# Nanobody swaps against a RidA family protein

The target is a RidA family protein from an Acidobacteriota bacterium.

Target sequence: MFSSTVTHGGLVYVSGKGEHGPGDISAHTVSVLNQIEAELKKAGSSMDKVLKVNVYLHDIKDYAAMNEVYRGRFGSRPPVRTTIATYGGIPGSSLVEIDAIAAL

Starting nanobody, numbered sequentially along the chain: EVQLVESGGGLVQPGGSLRLSCAASGYSVSKLFVGWYRQAPGKGREFVAAINTKGSTFYADSVKGRFTISRDNSKNTVYLQMNSLRAEDTAVYYCAAFDPKTSDDYYWGQGTQVTVSS

Predicted starting complex, target first:
Amino acid sequence: MFSSTVTHGGLVYVSGKGEHGPGDISAHTVSVLNQIEAELKKAGSSMDKVLKVNVYLHDIKDYAAMNEVYRGRFGSRPPVRTTIATYGGIPGSSLVEIDAIAAL
Amino acid sequence: EVQLVESGGGLVQPGGSLRLSCAASGYSVSKLFVGWYRQAPGKGREFVAAINTKGSTFYADSVKGRFTISRDNSKNTVYLQMNSLRAEDTAVYYCAAFDPKTSDDYYWGQGTQVTVSS
């Protein structure tokens, strides 16, 4: 197993969040981003303090729809980001998984 | 160019309701991804709700079940119906939109103040 969050050296590391319930890529992306926001708040951080994001897509064709919902969620100075589509899928029926590193 | 004007904010008691309006001009609202964000004093701007061009709606967990976003294309306006208001909903509410078929940044409204207080 793994931790949901780890805080060390002024940074918060948020484990990958997915959505295993029904919905399209837009619904899954909102759910995942809401989960990340909740973890950051619990740790004393916020979405506008995120430094790095990794986005994992089940299907690269979902890139534009994911970005539509992603846009603006991290404030006016968005974090650096890597986005890839996975071979073989994401655990469960998740269409997207996102992890984050934030400052405190 | 897209211009967004929010209205409908005000002072309301806990448990009360307000409806915010975001009137768009210079572009058809049916072609826009439209969102509501809010900012409380001393906090970052946080996502509240959004509606995409297909009419699908999305909500922050803190407002799901209490707030409803909708669109009226004939009035070129997006609404945020806010029910069961709580003190923690006090914030300036901003409408923001972009055309998902272009690379344009978000267009932002000026904001409307919502205050929930006894």
């Amino acid at each position: 197993m793994f931790s949901s969050t780890v805080t060390h050296g002024g940074l918060v590391y948020v484990s990958g969040k997915g959505e295993h319930g029904p919905g399209d890529i837009s619904a899954h992306t909102v759910s995942v981003l809401n989960q990340i926001e909740a973890e950051l708040k619990k740790a004393g951080s916020s979405m506008d303090k995120v430094l790095k994001v990794n986005v994992y897509l089940h299907d690269i064709k979902d890139y534009a729809a994911m970005n539509e919902v992603y846009r603006g969620r991290f404030g006016s100075r968005p974090p650096v980001r890597t986005t890839i589509a996975t071979y073989g899928g994401i655990p469960g029926s998740s269409l997207v998984e996102i992890d984050a590193i934030a400052a405190l | 160019e897209v211009q967004l004007v929010e209205s409908g904010g005000g002072l309301v008691q806990p448990g009360g309701s307000l409806r915010l309006s975001c009137a768009a001009s210079g572009y058809s609202v049916s072609k826009l991804f439209v969102g509501w964000y809010r900012q409380a004093p001393g906090k970052g701007r946080e996502f509240v709700a959004a509606i995409n061009t297909k009419g699908s709606t999305f909500y922050a967990d803190s407002v799901k079940g209490r707030f409803t976003i909708s669109r009226d294309n004939s009035k070129n306006t997006v609404y945020l119906q806010m029910n069961s208001l709580r003190a923690e909903d006090t914030a300036v509410y901003y409408c923001a939109a972009f055309d998902p078929k272009t690379s344009d940044d978000y267009y932002w409204g000026q904001g409307t103040q919502v205050t929930v207080s006894s």

Nothing here was measured: every structure and every effect on binding comes from a model's prediction.

## Trial 1: P100Q and T102D

In the nanobody's CDR3, P100 rests against target E68, while T102 has no lasting contact. How do P100Q and T102D compare with the parent, the best design so far?

Result: Computed binding goes down sharply, and the model cannot place the nanobody reliably. Losing proline's rigidity may loosen the loop, though either swap could be responsible.

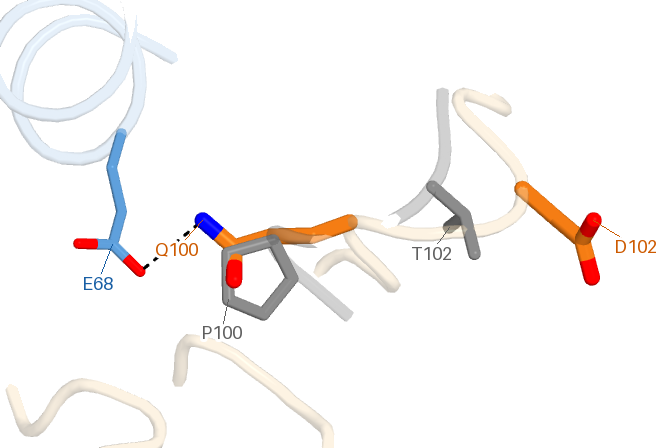
P100Q and T102D with target E68, showing old side chains in gray, new ones in orange and target residues in blue. Throughout, dashed lines are the polar contacts of just the one model drawn; the discussion ignores those that don't recur across predictions.

## Trial 2: Y59D and S103L

Y59 in CDR2 hydrogen-bonds through its backbone to target N34, and S103 in CDR3 grazes target R71. What do Y59D and S103L do?

Result: The variant ranks far worse, with no dependable pose. Aspartate could make the same backbone bond, so the old contacts do not explain this.

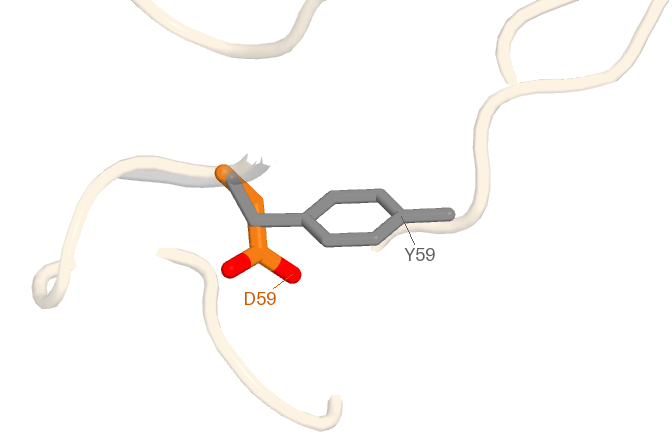
Y59D, with no target residue close enough to draw.

## Trial 3: T102M and D104W

In CDR3, T102 has no stable partner, and the backbone of D104 bonds to target R71. What follows from T102M and D104W?

Result: This design is much less likely to bind, by the model, and its placement is uncertain. The larger, greasier side chains may crowd the loop beside the arginine.

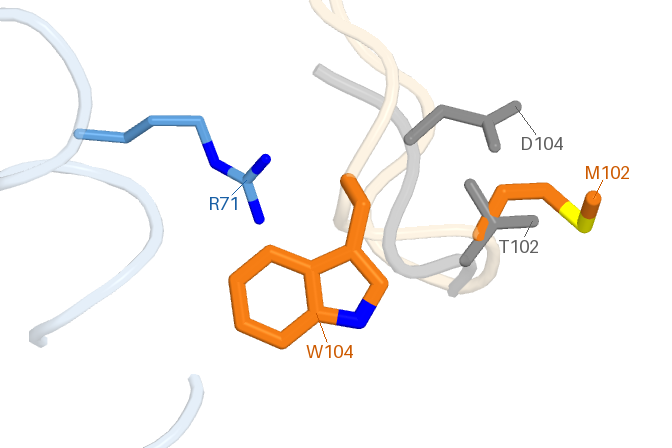
D104W and T102M with target R71, overlaid on the parent's pose.

## Trial 4: F98H and S103A

In CDR3, F98 lies against target E68 and R71, while S103 only brushes R71. How do F98H and S103A fare?

Result: Computed binding is about unchanged, so the parent stays. H98 bonds to the backbone of target E68 and still leans on R71, which A103's backbone now bonds to. In the framework, Y37 meets target R73 and F47's backbone bonds to target E37. Histidine may substitute adequately as another flat ring, but the added contacts bring no net gain.

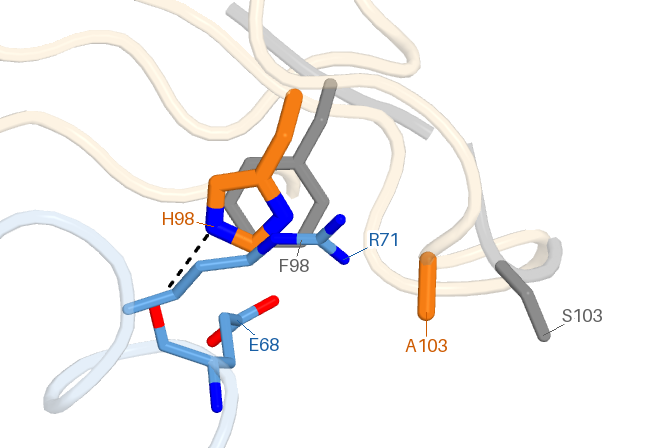
F98H and S103A with target E68 and R71.

## Trial 5: F33Y, Y59L and D104G

F33 in CDR1 covers target E68 and V69, while the backbones of Y59 and D104 bond to target N34 and R71, respectively. What happens with F33Y, Y59L and D104G?

Result: A much weaker binder is expected, and no credible pose emerges. Tyrosine's hydroxyl may fit poorly, or glycine may make CDR3 too flexible.

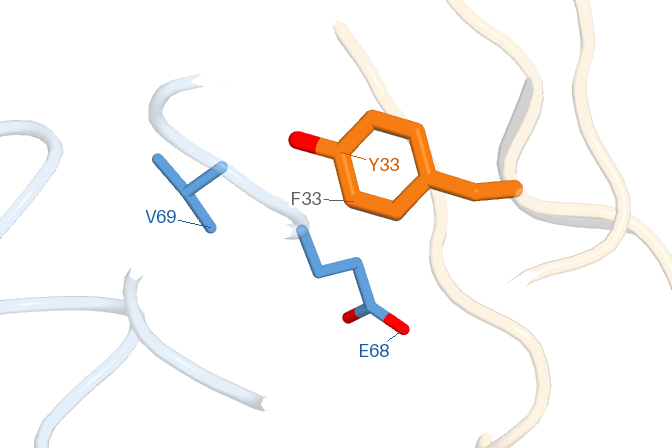
F33Y with target E68 and V69, overlaid on the parent's pose.

## Trial 6: F98I, T102P and D105F

Within CDR3, F98 contacts target E68 and R71, T102 has no regular partner, and D105 skims R71. What is the effect of F98I, T102P and D105F?

Result: The swaps are expected to hurt badly, leaving the binding position unresolved. Removing a ring, constraining the backbone and dropping a negative charge could each disturb the loop.

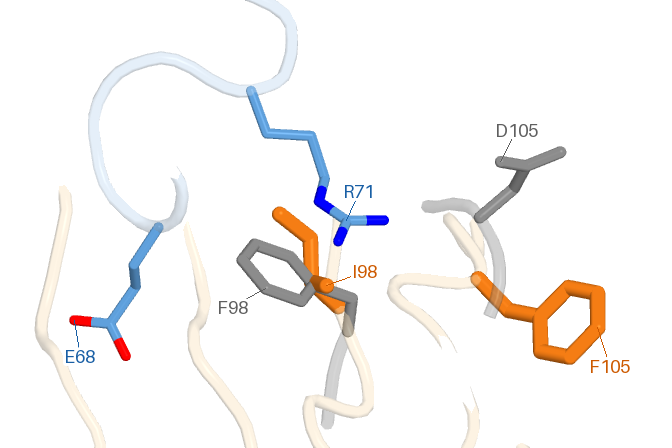
F98I and D105F with target E68 and R71, overlaid on the parent's pose.

## Trial 7: F33T, F58Y and P100H

F33 touches target E68 and V69, P100 touches E68, and F58 in CDR2 sits on target S26, A27 and V30. Where do F33T, F58Y and P100H lead?

Result: Computed binding goes down steeply, without a trustworthy pose. All three swaps add polarity at packing positions, which may suit these helical surfaces poorly.

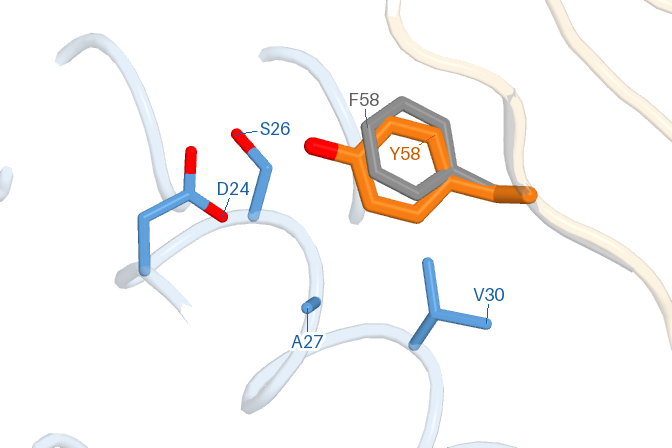
F58Y with target D24, S26, A27 and V30, overlaid on the parent's pose.

## Trial 8: D104K and Y106K

D104's backbone bonds to target R71, and Y106, also in CDR3, lies along target R71 and G72. How does the design respond to D104K and Y106K?

Result: It ranks far worse and cannot be positioned with confidence. Repulsion is plausible, since the lysines add positive charge near a target loop carrying R71 and R73.

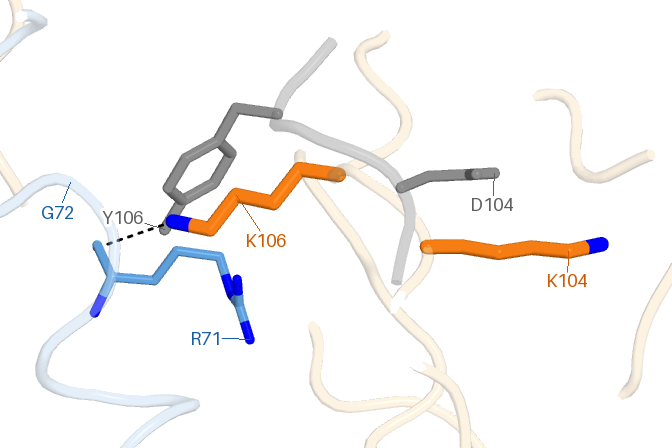
Y106K and D104K with target R71 and G72.

## Trial 9: S28A, T53R and F98Y

S28 in CDR1 and T53 in CDR2 make no persistent contact, whereas F98 touches target E68 and R71. What do S28A, T53R and F98Y bring?

Result: By the model, the nanobody is far less likely to bind, and its pose is unclear. F98Y alone alters an existing contact, but that does not establish it as the cause.

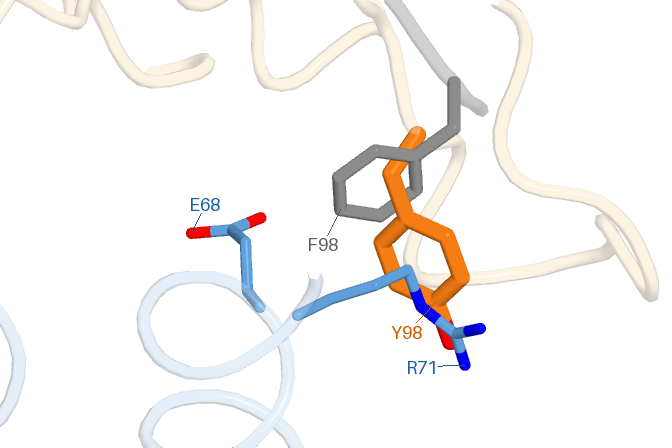
F98Y with target E68 and R71.

## Trial 10: S103D and Y106V

S103 lightly touches target R71, and Y106 presses against target R71 and G72. What comes of S103D and Y106V?

Result: Computed binding goes up greatly, and this design becomes the parent. D103 only grazes R71, and V106 only grazes R71 and G72. Framework Y37 now bonds to the backbone of target G72 and rests on R73, while F47's backbone bonds to target E37. F98 loses its contact with target E68.

The smaller valine may let the framework settle against the target loop, and aspartate may complement the loop's positive charge. This trial cannot separate their contributions.

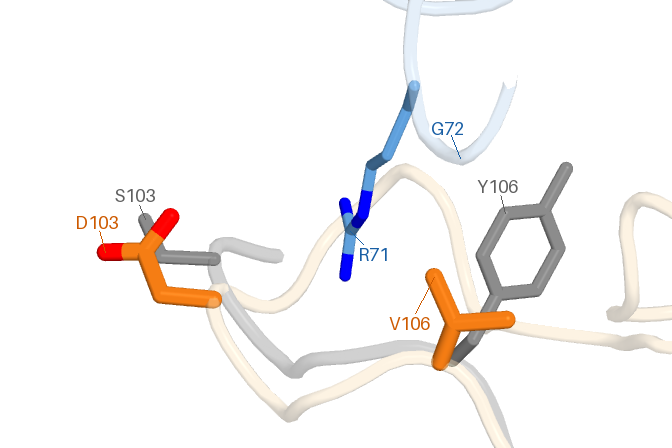
Y106V and S103D with target R71 and G72.

## Trial 11: T102S, D103A and V106Y

In the new parent, T102's backbone bonds to target R71, D103 brushes R71, and V106 brushes R71 and G72. How do T102S, D103A and V106Y compare?

Result: The variant is expected to be a far weaker binder, with no reliable placement. Removing the charge and restoring the ring may undo the previous gain, although T102S could also contribute.

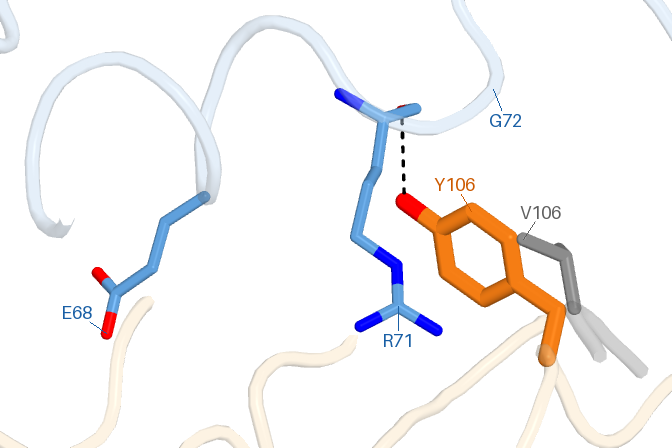
V106Y with target E68, R71 and G72.

## Trial 12: S56R and V106Y

S56 in CDR2 has no consistent contact, and V106 sits at the edge of target R71 and G72. What changes with S56R and V106Y?

Result: The design ranks worse, so the parent stays. R56 forms a salt bridge with target D24, and Y106 lies against target R71 and G72, bonding to R71's backbone. However, nanobody Y37 loses its hold on target G72 and R73. This supports the idea that a bulky residue at 106 hinders Y37, though S56R is also present.

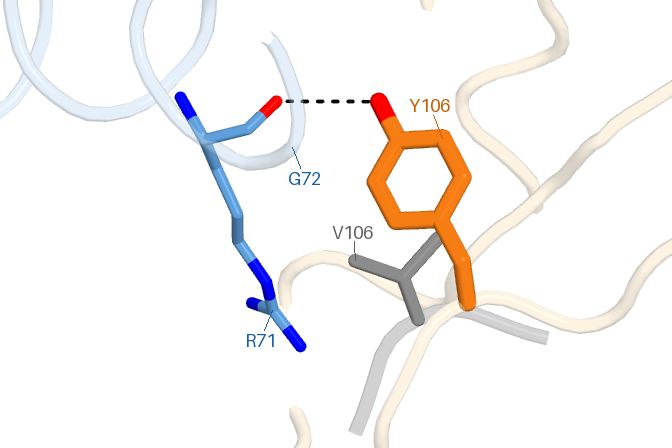
V106Y with target R71 and G72.

## Trial 13: N52S, Y59F and D104S

N52 in CDR2 skims target E68, while the backbones of Y59 and D104 bond to target N34 and R71. What is the outcome of N52S, Y59F and D104S?

Result: The swaps are expected to help, and all three pass into the new parent. S52 still skims target E68, and F59 and S104 keep the backbone bonds, which need no particular side chain. These unchanged contacts leave the gain unexplained.

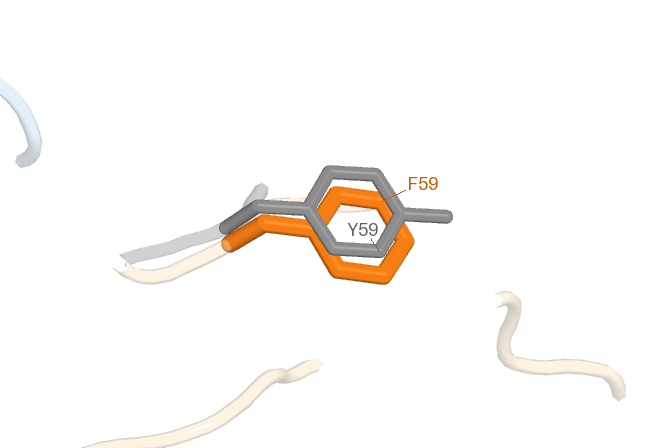
Y59F, with no target residue near enough to appear.

## Trial 14: F58W and F98Q

F58 now rests on target S26, V30 and V69, and F98 on target R71. How do F58W and F98Q perform?

Result: Computed binding goes down a long way, and the model settles on no convincing pose. Tryptophan may be too large for its patch, while glutamine offers the arginine no ring to lie against.

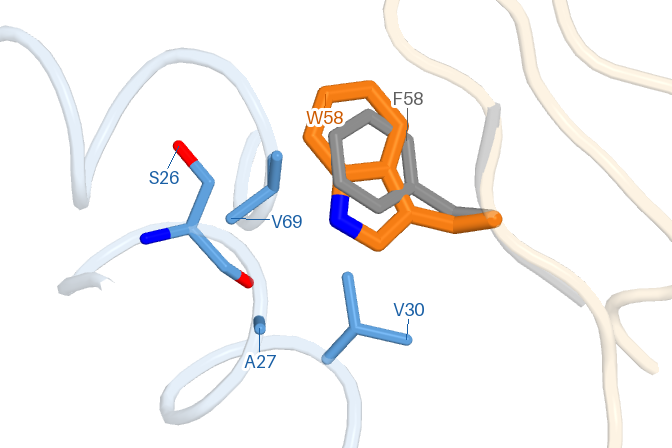
F58W with target S26, A27, V30 and V69, overlaid on the parent's pose.

## Trial 15: F59Y, K101S and D103S

F59's backbone bonds to target N34, K101 in CDR3 has no fixed partner, and D103 grazes target R71. What do F59Y, K101S and D103S yield?

Result: The variant ranks far worse. Contacts at the swapped positions are unchanged, and P100 even regains target E68, so contacts do not account for the drop. Losing D103's charge near the target's arginines is one possibility, and the restored hydroxyl at 59 is another.

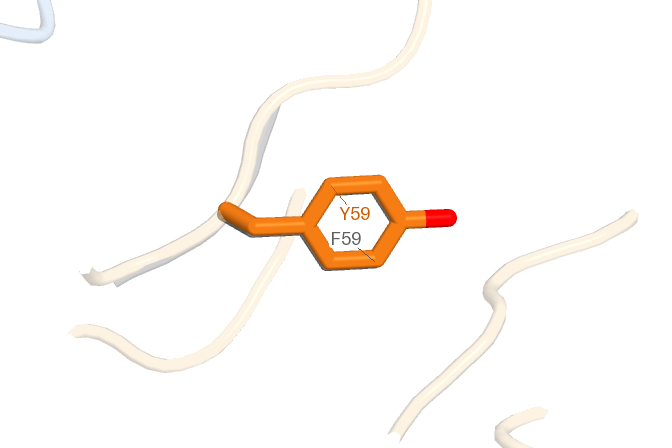
F59Y, with no target residue within drawing range.

## Trial 16: F33H, F59N and F98Y

F33 covers target E68 and V69, F59's backbone bonds to target N34, and F98 leans on target R71. What happens after F33H, F59N and F98Y?

Result: The design is much less likely to bind, by the model. N59 keeps the backbone bond. H33 bonds to target E68, P100 touches it, and Y98 touches it and bonds to its backbone while staying on R71. Yet neither H33 nor F58 now rests on target V69. Polar contacts with the glutamate may be poor compensation for uncovering the valine.

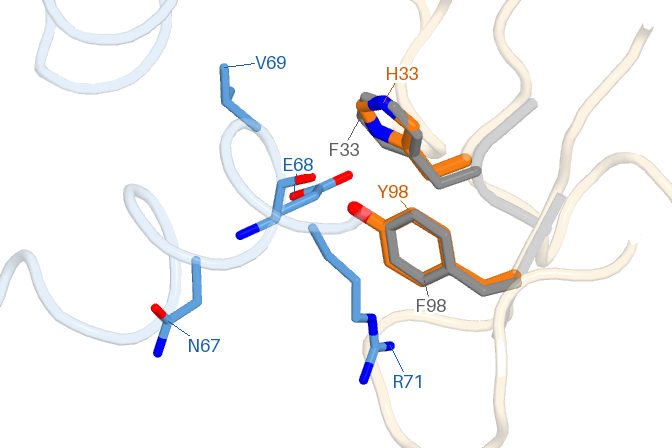
F98Y and F33H with target N67, E68, V69 and R71.

## The final design

The best design comes from trial 13 and carries N52S, Y59F, S103D, D104S and Y106V. It ranks far better than the start, and its predicted interface is moderately confident.

Final sequence: EVQLVESGGGLVQPGGSLRLSCAASGYSVSKLFVGWYRQAPGKGREFVAAISTKGSTFFADSVKGRFTISRDNSKNTVYLQMNSLRAEDTAVYYCAAFDPKTDSDVYWGQGTQVTVSS

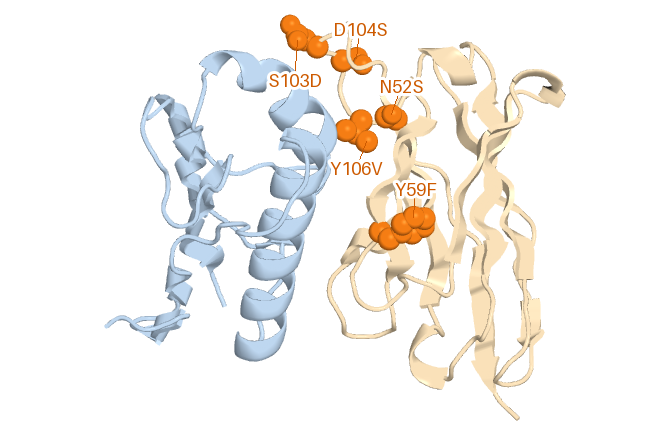
The whole final complex, with the target pale blue, the nanobody pale orange and the side chains that differ from the start as orange spheres.

## What this target wants

Every trial combines swaps, so preferences at single positions remain inferences.

On the target's helices, the predictions favor phenylalanine at nanobody position 33, over E68 and V69, and at 58, over S26, V30 and V69. They also favor F59, although its bond to target N34 uses the backbone. In the framework, E46 supplies a negative partner for target K41, and F47's backbone bonds to target E37.

At the target's R71–G72–R73 loop, the predictions favor a flat ring at nanobody position 98 against R71, with T102 and S104 offering backbone bonds. A negative residue at 103 and a compact one at 106 accompany the largest predicted gain. Framework Y37 then bonds to target G72 and joins F47 against R73. These framework residues were never varied.

The predictions argue against lysines beside the target's arginines, bulky side chains at nanobody positions 104 and 106, and polar or larger replacements at 33 and 58. They also give no reason to chase extra hydrogen bonds to target E68, especially at the cost of covering V69.